Q: The target is the LexA repressor from Actinomadura, possibly just one domain of it, and the binder is a nanobody.

Target: MDWAKIIKGRALIRAEVTGASMLPALRPGDRLVVLSGGDVAAGDLVVARRPDDPETVIVKRATFRDGDGWWLESDNQDAPGRRDSWDFGAVPDGRVLGRAVARYRPLRRVGLLRRARR

Starting binder: QVQLVETGGGLVQAGGSLRLSCATSGFPGNVALVGWYRQAPGKERELVASILFTGIPNYADSVKGRFTISRDNAKNTISLEMNSLKPDDTAVYYCNIIIISEGDEDNWGQGTQVTVSS

Modelled complex:
């Protein structure tokens, strides 16, 4: 039985991390539960389409709201080939697919993905 | 808050079987993952079996083929059927539910002791 549910205009979807730009919080190969819709807050892990290359889906950290969008940053600024809002500016709300809220794989690192703290 | 109560633990000989049960106060519609964890003395709590919101189960390698996780929404229970038990399975077993909500606090019960004698 498929337990995916639509929760009042929201949906749970799956994503896989494919790069090193969010180390150490997310590792390549991590499998994530993404909640589409709802409000983004500073410190959330955000899944979005890149504004300069909409075919590319990224996961980044929301740092601050900028107009009708969010400034999204890589946690690992040393990652080769990383791109974030320092490269393409704020990501409009219309490009945001959702928040990464839990990791479900690998099994030993299953758990909630909490908002970043100082 | 979802309340969790684990039962079904006990003392069993190696090769034996036990069925653990987790009574819950309910399954809110925003459940991402349900799981059984265990903690042996001096070790960290580890996830041994899980069911994703899609219904897909996942098992730690150490228990594959021996343990079966199931979820009964009508009875608000999560079960762990444990067969071919080994002394290394000795631990306190906990159930847990990862809930995607504004109150994403830890939902741990007191656990149930499983002791496997050689």
């Amino acid at each position: 039985m498929d337990w995916a549910k639509i929760i009042k205009g929201r949906a749970l979807i799956r994503a896989e991390v494919t790069g090193a730009s969010m180390l150490p919080a997310l590792r390549p190969g991590d499998r994530l539960v993404v909640l589409s819709g709802g409000d983004v807050a500073a410190g959330d892990l955000v899944v979005a389409r890149r504004p300069d290359d909409p075919e590319t889906v990224i996961v980044k950290r929301a740092t601050f709201r900028d107009g009708d969008g969010w400034w999204l940053e890589s946690d690992n600024q040393d990652a080769p080939g990383r791109r974030d809002s320092w490269d393409f500016g704020a990501v409009p709300d219309g490009r945001v697919l959702g928040r990464a809220v839990a990791r479900y794989r690998p099994l030993r690192r299953v758990g909630l993905l909490r908002r970043a703290r100082r | 808050q979802v309340q969790l109560v684990e039962t079904g633990g006990g003392l069993v000989q190696a090769g034996g079987s036990l069925r653990l049960s987790c009574a819950t106060s309910g399954f809110p519609g925003n459940v991402a993952l349900v799981g059984w964890y265990r903690q042996a003395p001096g070790k960290e709590r580890e996830l041994v079996a899980s069911i994703l919101f899609t219904g897909i189960p996942n098992y730690a390698d150490s228990v594959k083929g021996r343990f079966t996780i199931s979820r009964d929404n009508a009875k608000n229970t999560i079960s762990l059927e444990m067969n071919s038990l080994k002394p290394d399975d000795t631990a306190v077993y906990y159930c847990n539910i990862i809930i995607i909500s504004e109150g994403d606090e830890d939902n741990w019960g007191q656990g149930t002791q499983v002791t496997v004698s050689s």

How does the starting design sit?

A: Every structure and outcome here is computed, not measured. Numbering runs sequentially along each chain, with no antibody scheme. The nanobody lies against target strands and neighboring loops, making largely hydrophobic contacts through all three CDRs and framework Leu47. In CDR3, Asp104 makes a backbone hydrogen bond to target Arg114, and Asp106 forms a salt bridge with it.

Q: The first trial is F53V. In CDR2, Phe53 rests against target Leu12, Ile13, Arg14 and Val33. Does the variant bind more tightly than the starting design?

A: No, it is predicted to bind far less tightly, and it has no reliable placement on the target. Valine is probably too short to cover the patch that the ring spans.

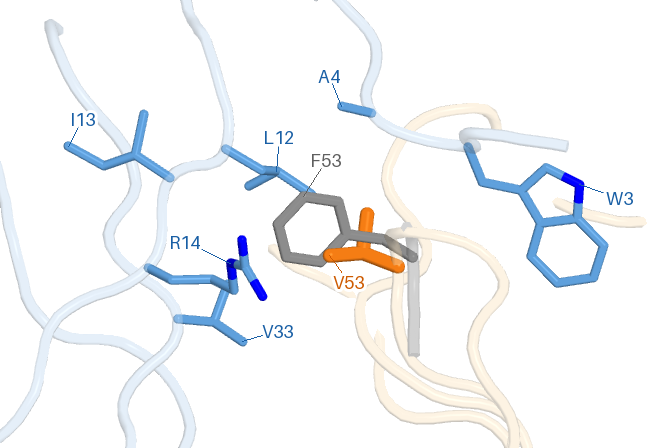
F53V near target Leu12, Ile13, Arg14 and Val33, with the old side chain gray, the new one orange and target residues blue. Only one of the repeated predictions is pictured each time, with dashes for its possible hydrogen bonds; the discussion ignores those that don't recur across predictions.

Q: Neither Asn30 in CDR1 nor Ser101 in CDR3 holds a steady target contact. What would you expect N30I/S101G to do to binding?

A: Probably weaken it greatly. No convincing complex emerges. The contacts don't explain this, and neither change can be blamed alone.

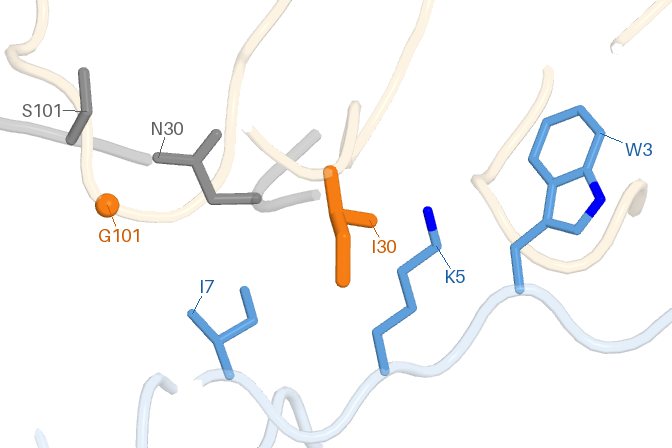
N30I/S101G with target Trp3, Lys5 and Ile7.

Q: Ala32 in CDR1 touches target Val33. If A32M were made, would binding suffer?

A: Yes, predicted binding suffers badly, and the binder's position becomes uncertain. Methionine may be too long for the space there.

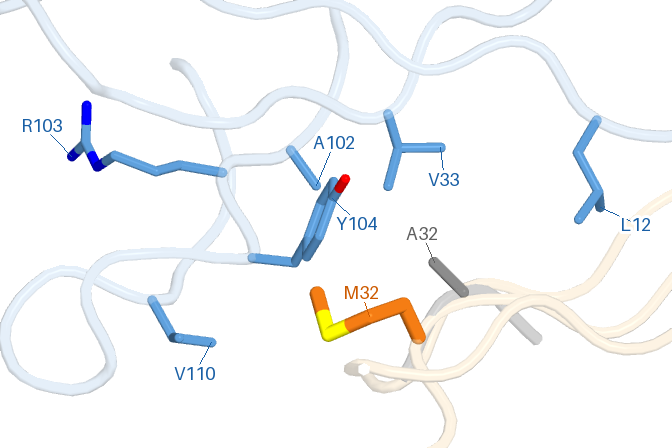
A32M with target Leu12, Val33 and Tyr104.

Q: G29S/L33F alters CDR1, where Gly29 has no lasting contact and Leu33 meets target Tyr104 and Val110. Should I worry about binding?

A: Yes, it is predicted to worsen sharply, with no dependable binding mode. The ring might crowd the target, or the loop might need glycine's flexibility; this trial cannot separate the two.

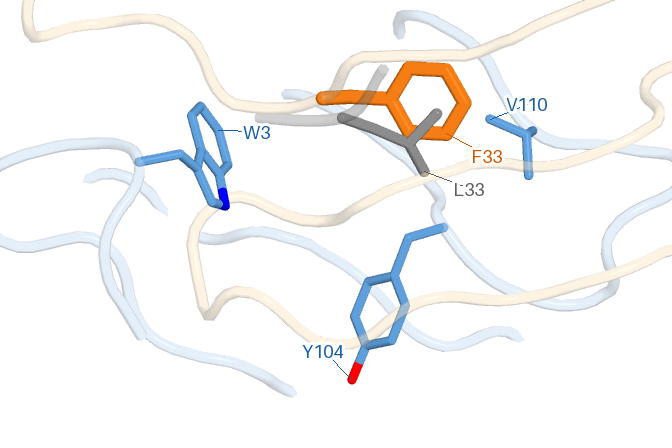
L33F with target Trp3, Tyr104 and Val110.

Q: A32G removes the methyl group that touches target Val33. Would that be a step backward?

A: Yes, modelled binding worsens, and the placement is unreliable. Since methionine also does poorly, alanine plausibly offers a small contact without crowding or loosening the loop.

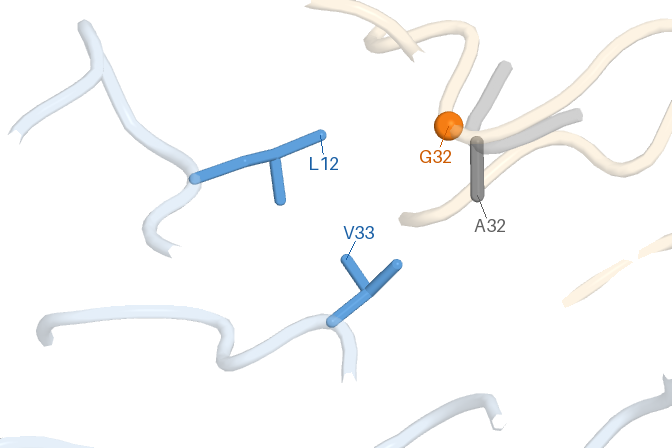
A32G with target Leu12 and Val33.

Q: Ile56 in CDR2 only grazes target Arg14. Would I56W count as an affinity-maturing change?

A: No, it erodes predicted affinity, leaving no well-defined complex. Tryptophan's bulk may be hard to accommodate, though so faint a contact explains little.

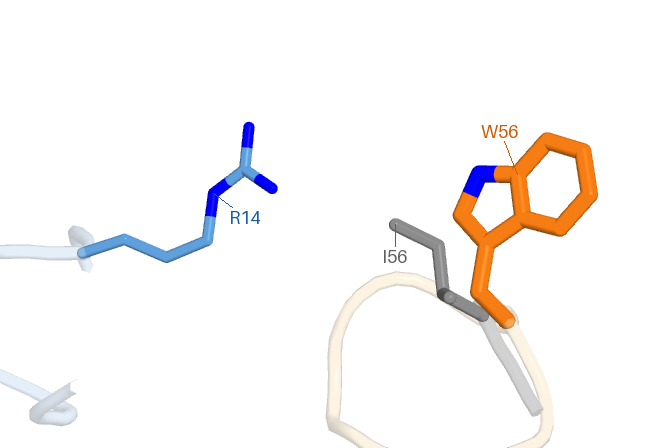
I56W with target Arg14.

Q: Ile98 in CDR3 lies against target Gly111 and Leu112. Does I98Q bind more tightly than the parent sequence, still the starting design?

A: No, less tightly, by prediction, and its position is unresolved. A polar amide probably suits this nonpolar stretch of loop poorly.

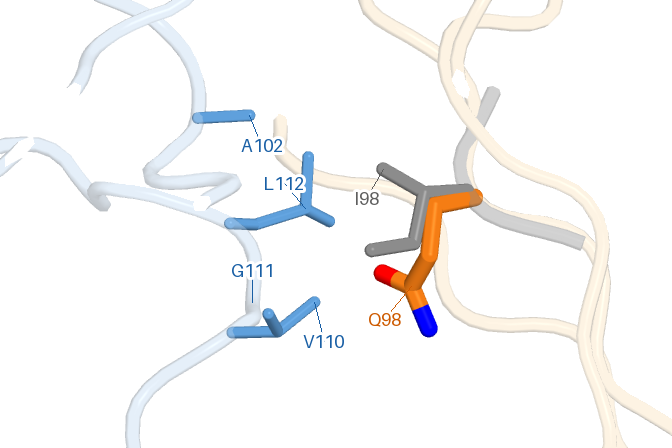
I98Q with target Val110, Gly111 and Leu112.

Q: Leu33 contacts target Tyr104 and Val110, and Asn58 in CDR2 contacts target Leu107. What do you expect from L33I/N58D?

A: It probably strengthens binding, and this variant becomes the parent sequence. Ile33 keeps both of leucine's partners. Asp58 stays against Leu107 and adds packing and a salt bridge with target Arg105. That charge pair is an appealing explanation, but neither change is tested alone.

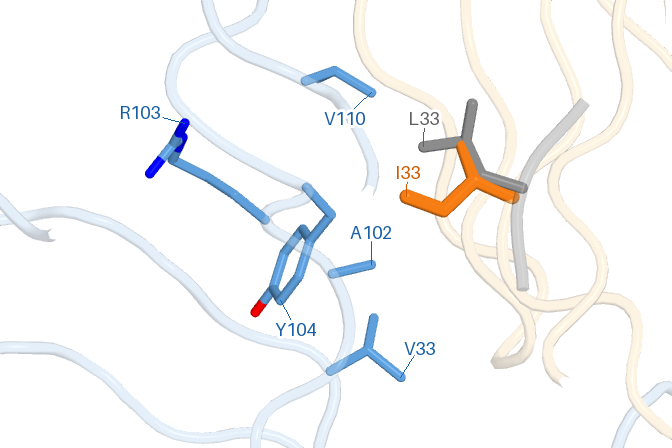
L33I with target Val33, Tyr104 and Val110.

Q: In CDR3, Ile99 has no consistent contact and Glu105 brushes target Leu112. Would binding suffer with I99L/E105S?

A: Yes, severely in the prediction, which yields no trustworthy arrangement. Such sparse contacts don't account for it; an altered CDR3 shape is one possibility.

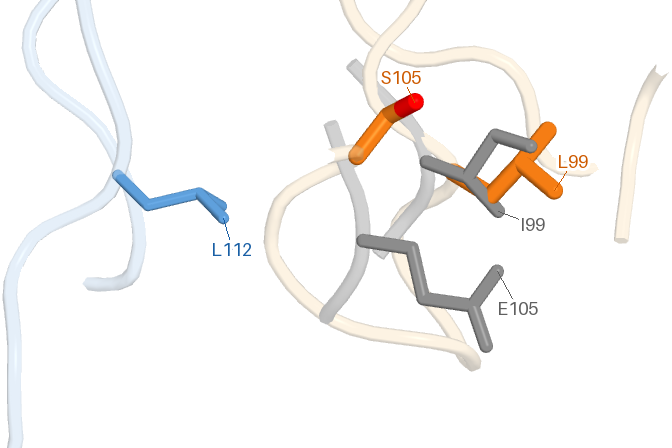
I99L/E105S with target Leu112.

Q: Gly55 in CDR2 makes no stable contact with the target. Might G55A wreck binding?

A: Yes, binding is predicted to be much worse, and the binder finds no settled position. Contacts offer no reason, but glycine allows backbone angles that alanine resists, which this loop may need.

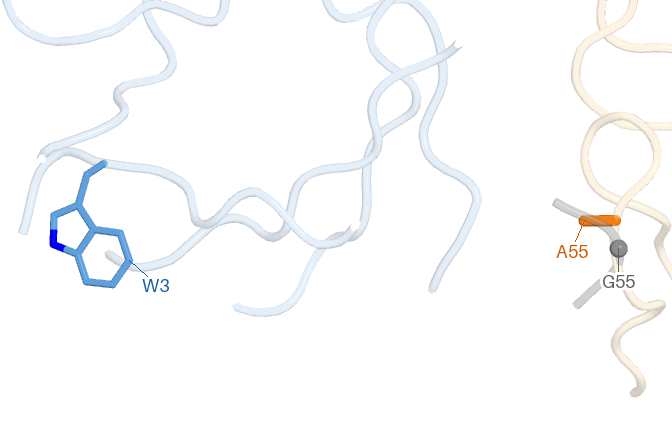
G55A with target Trp3.

Q: Thr54 in CDR2 just reaches target Arg14. Would T54D be a step backward?

A: No, a predicted step forward, and it joins the parent sequence. Asp54 forms a salt bridge with Arg14, while binder Asp58 loses its packing against target Arg105. Turning a marginal contact into a charge pair likely outweighs that loss.

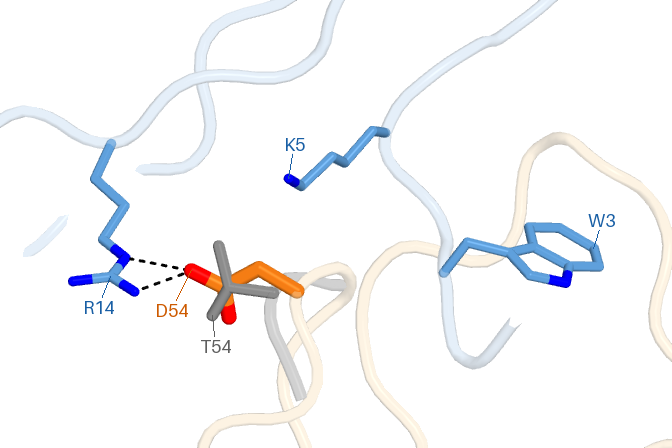
T54D with target Trp3, Lys5 and Arg14.

Q: In this parent sequence, Glu105 sits against target Leu112. Would E105S alone mature affinity?

A: Yes, computed affinity improves, and the change is kept. Ser105 scarcely meets Leu112, but the binder shifts: its Ile100 gains target Leu35, and its Asp104 forms a salt bridge with target Arg99. The smaller side chain may let CDR3 settle more closely. This also points to I99L as the earlier pair's problem, although that parent lacked T54D.

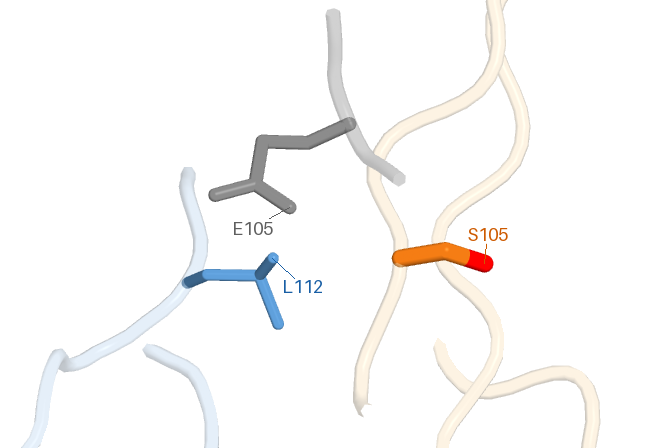
E105S with target Leu112.

Q: Ile100 in CDR3 now touches target Leu35 and Val101. Does I100V bind more tightly than the parent sequence?

A: No, about as tightly in the prediction, so Ile100 stays. Valine keeps Val101 but loses Leu35, suggesting that the Leu35 contact adds little by itself.

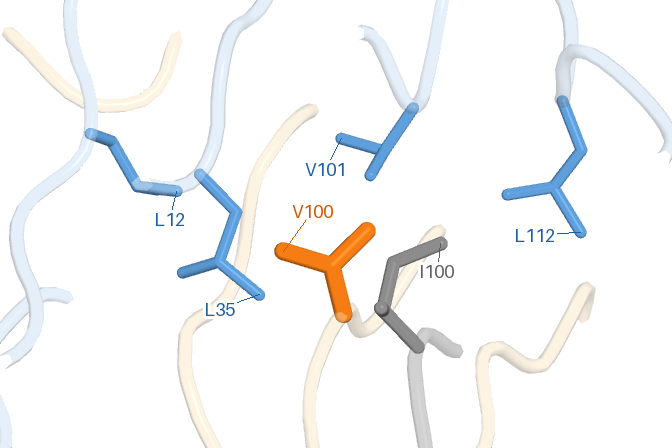
I100V with target Leu35 and Val101.

Q: Tyr59 in CDR2 skims target Leu107. What would Y59L do to binding?

A: Probably nothing, and it is not carried forward. Leucine touches Leu107 just as lightly, so the aromatic ring seems to contribute little.

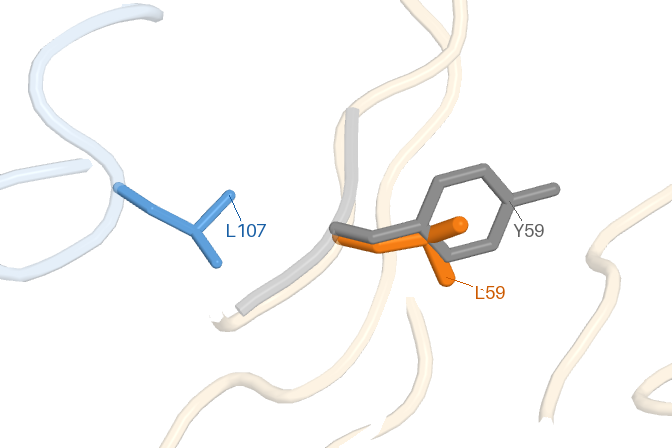
Y59L with target Leu107.

Q: Pro57 in CDR2 has no regular target partner. Would binding suffer with P57L?

A: No, it is expected to hold steady, and the parent sequence stands. Leu57 faintly contacts target Arg105, while binder Ile56 gains packing against target Arg14 and binder Asp58 against Arg105. These additions apparently bring no net benefit.

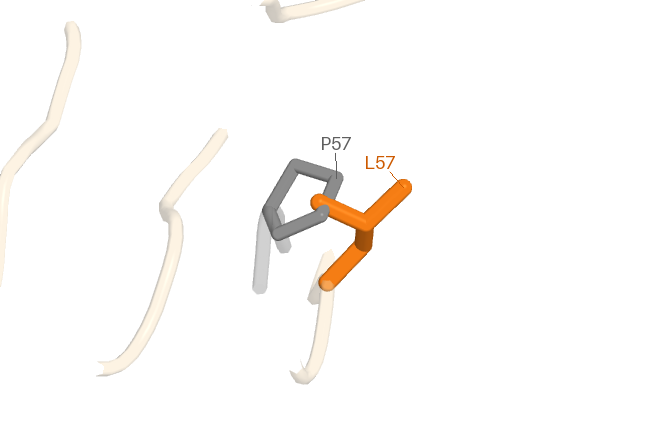
P57L, with no target residue close enough to be drawn.

Q: Phe53 covers target Leu12, Ile13, Arg14 and Val33, while Ile98 meets target Gly111 and Leu112. Should I worry about F53L/I98P?

A: Yes, predicted binding falls steeply. The binder shifts, Leu53 holds no steady contact, and Pro98 touches target Val110 instead. Binder Asp58 gains packing against target Arg105, but binder Asn30, Ile33 and Leu52 lose contact with target Leu12, Val33 and Arg14, respectively. Either change could be responsible, since both positions also fare poorly when changed alone to other residues.

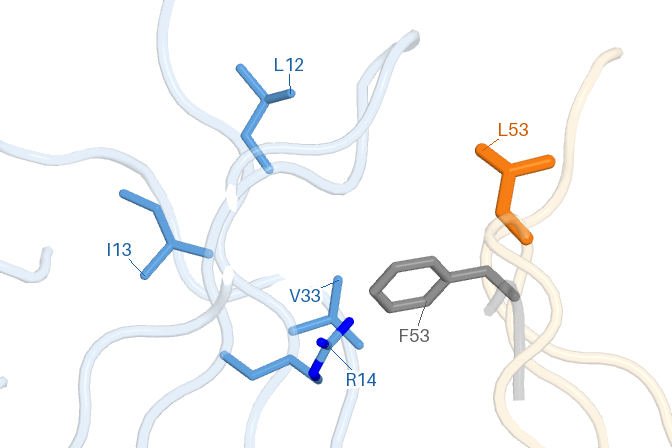
F53L with target Leu12, Ile13, Arg14 and Val33.

Q: Which design is best overall?

A: The one carrying L33I/T54D/N58D/E105S. It is predicted to bind far better than the starting design, with a confidently modelled interface.

Final binder: QVQLVETGGGLVQAGGSLRLSCATSGFPGNVAIVGWYRQAPGKERELVASILFDGIPDYADSVKGRFTISRDNAKNTISLEMNSLKPDDTAVYYCNIIIISEGDSDNWGQGTQVTVSS

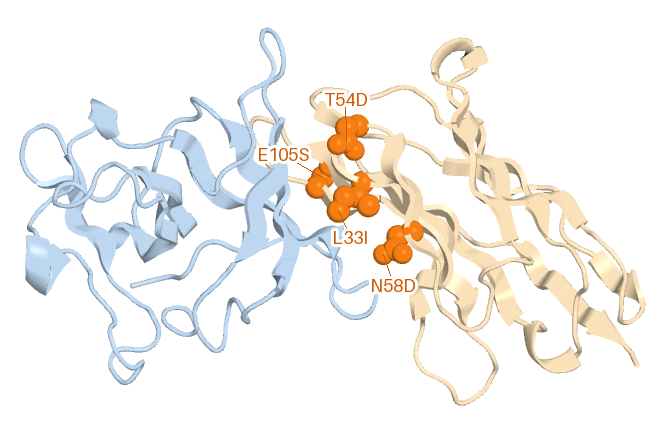
The whole final complex, with the target pale blue, the binder pale orange and side chains that differ from the start as orange spheres.

Q: What does this target want from a binder?

A: The predictions favor a hydrophobic center flanked by acidic side chains. Binder Phe53 supplies a broad ring over target Leu12, Ile13, Arg14 and Val33, and Ile98 a nonpolar side chain against target Gly111 and Leu112. Aliphatic Ile33, Leu47 and Leu52 together cover target Tyr104, Leu107 and Val110. At binder position 100, either isoleucine or valine serves against target Val101.

Around these, binder Asp54, Asp58 and Asp104 pair with target Arg14, Arg105 and Arg99, respectively. Small residues are favored at binder positions 32 (alanine), 55 (glycine) and 105 (serine), while 57 and 59 tolerate leucine.

The predictions argue against shrinking Phe53, making position 98 polar, putting tryptophan at 56, or resizing Ala32. They also call for care with loop residues such as Gly55, and probably Ile99, which seem to matter even without steady contact with the target.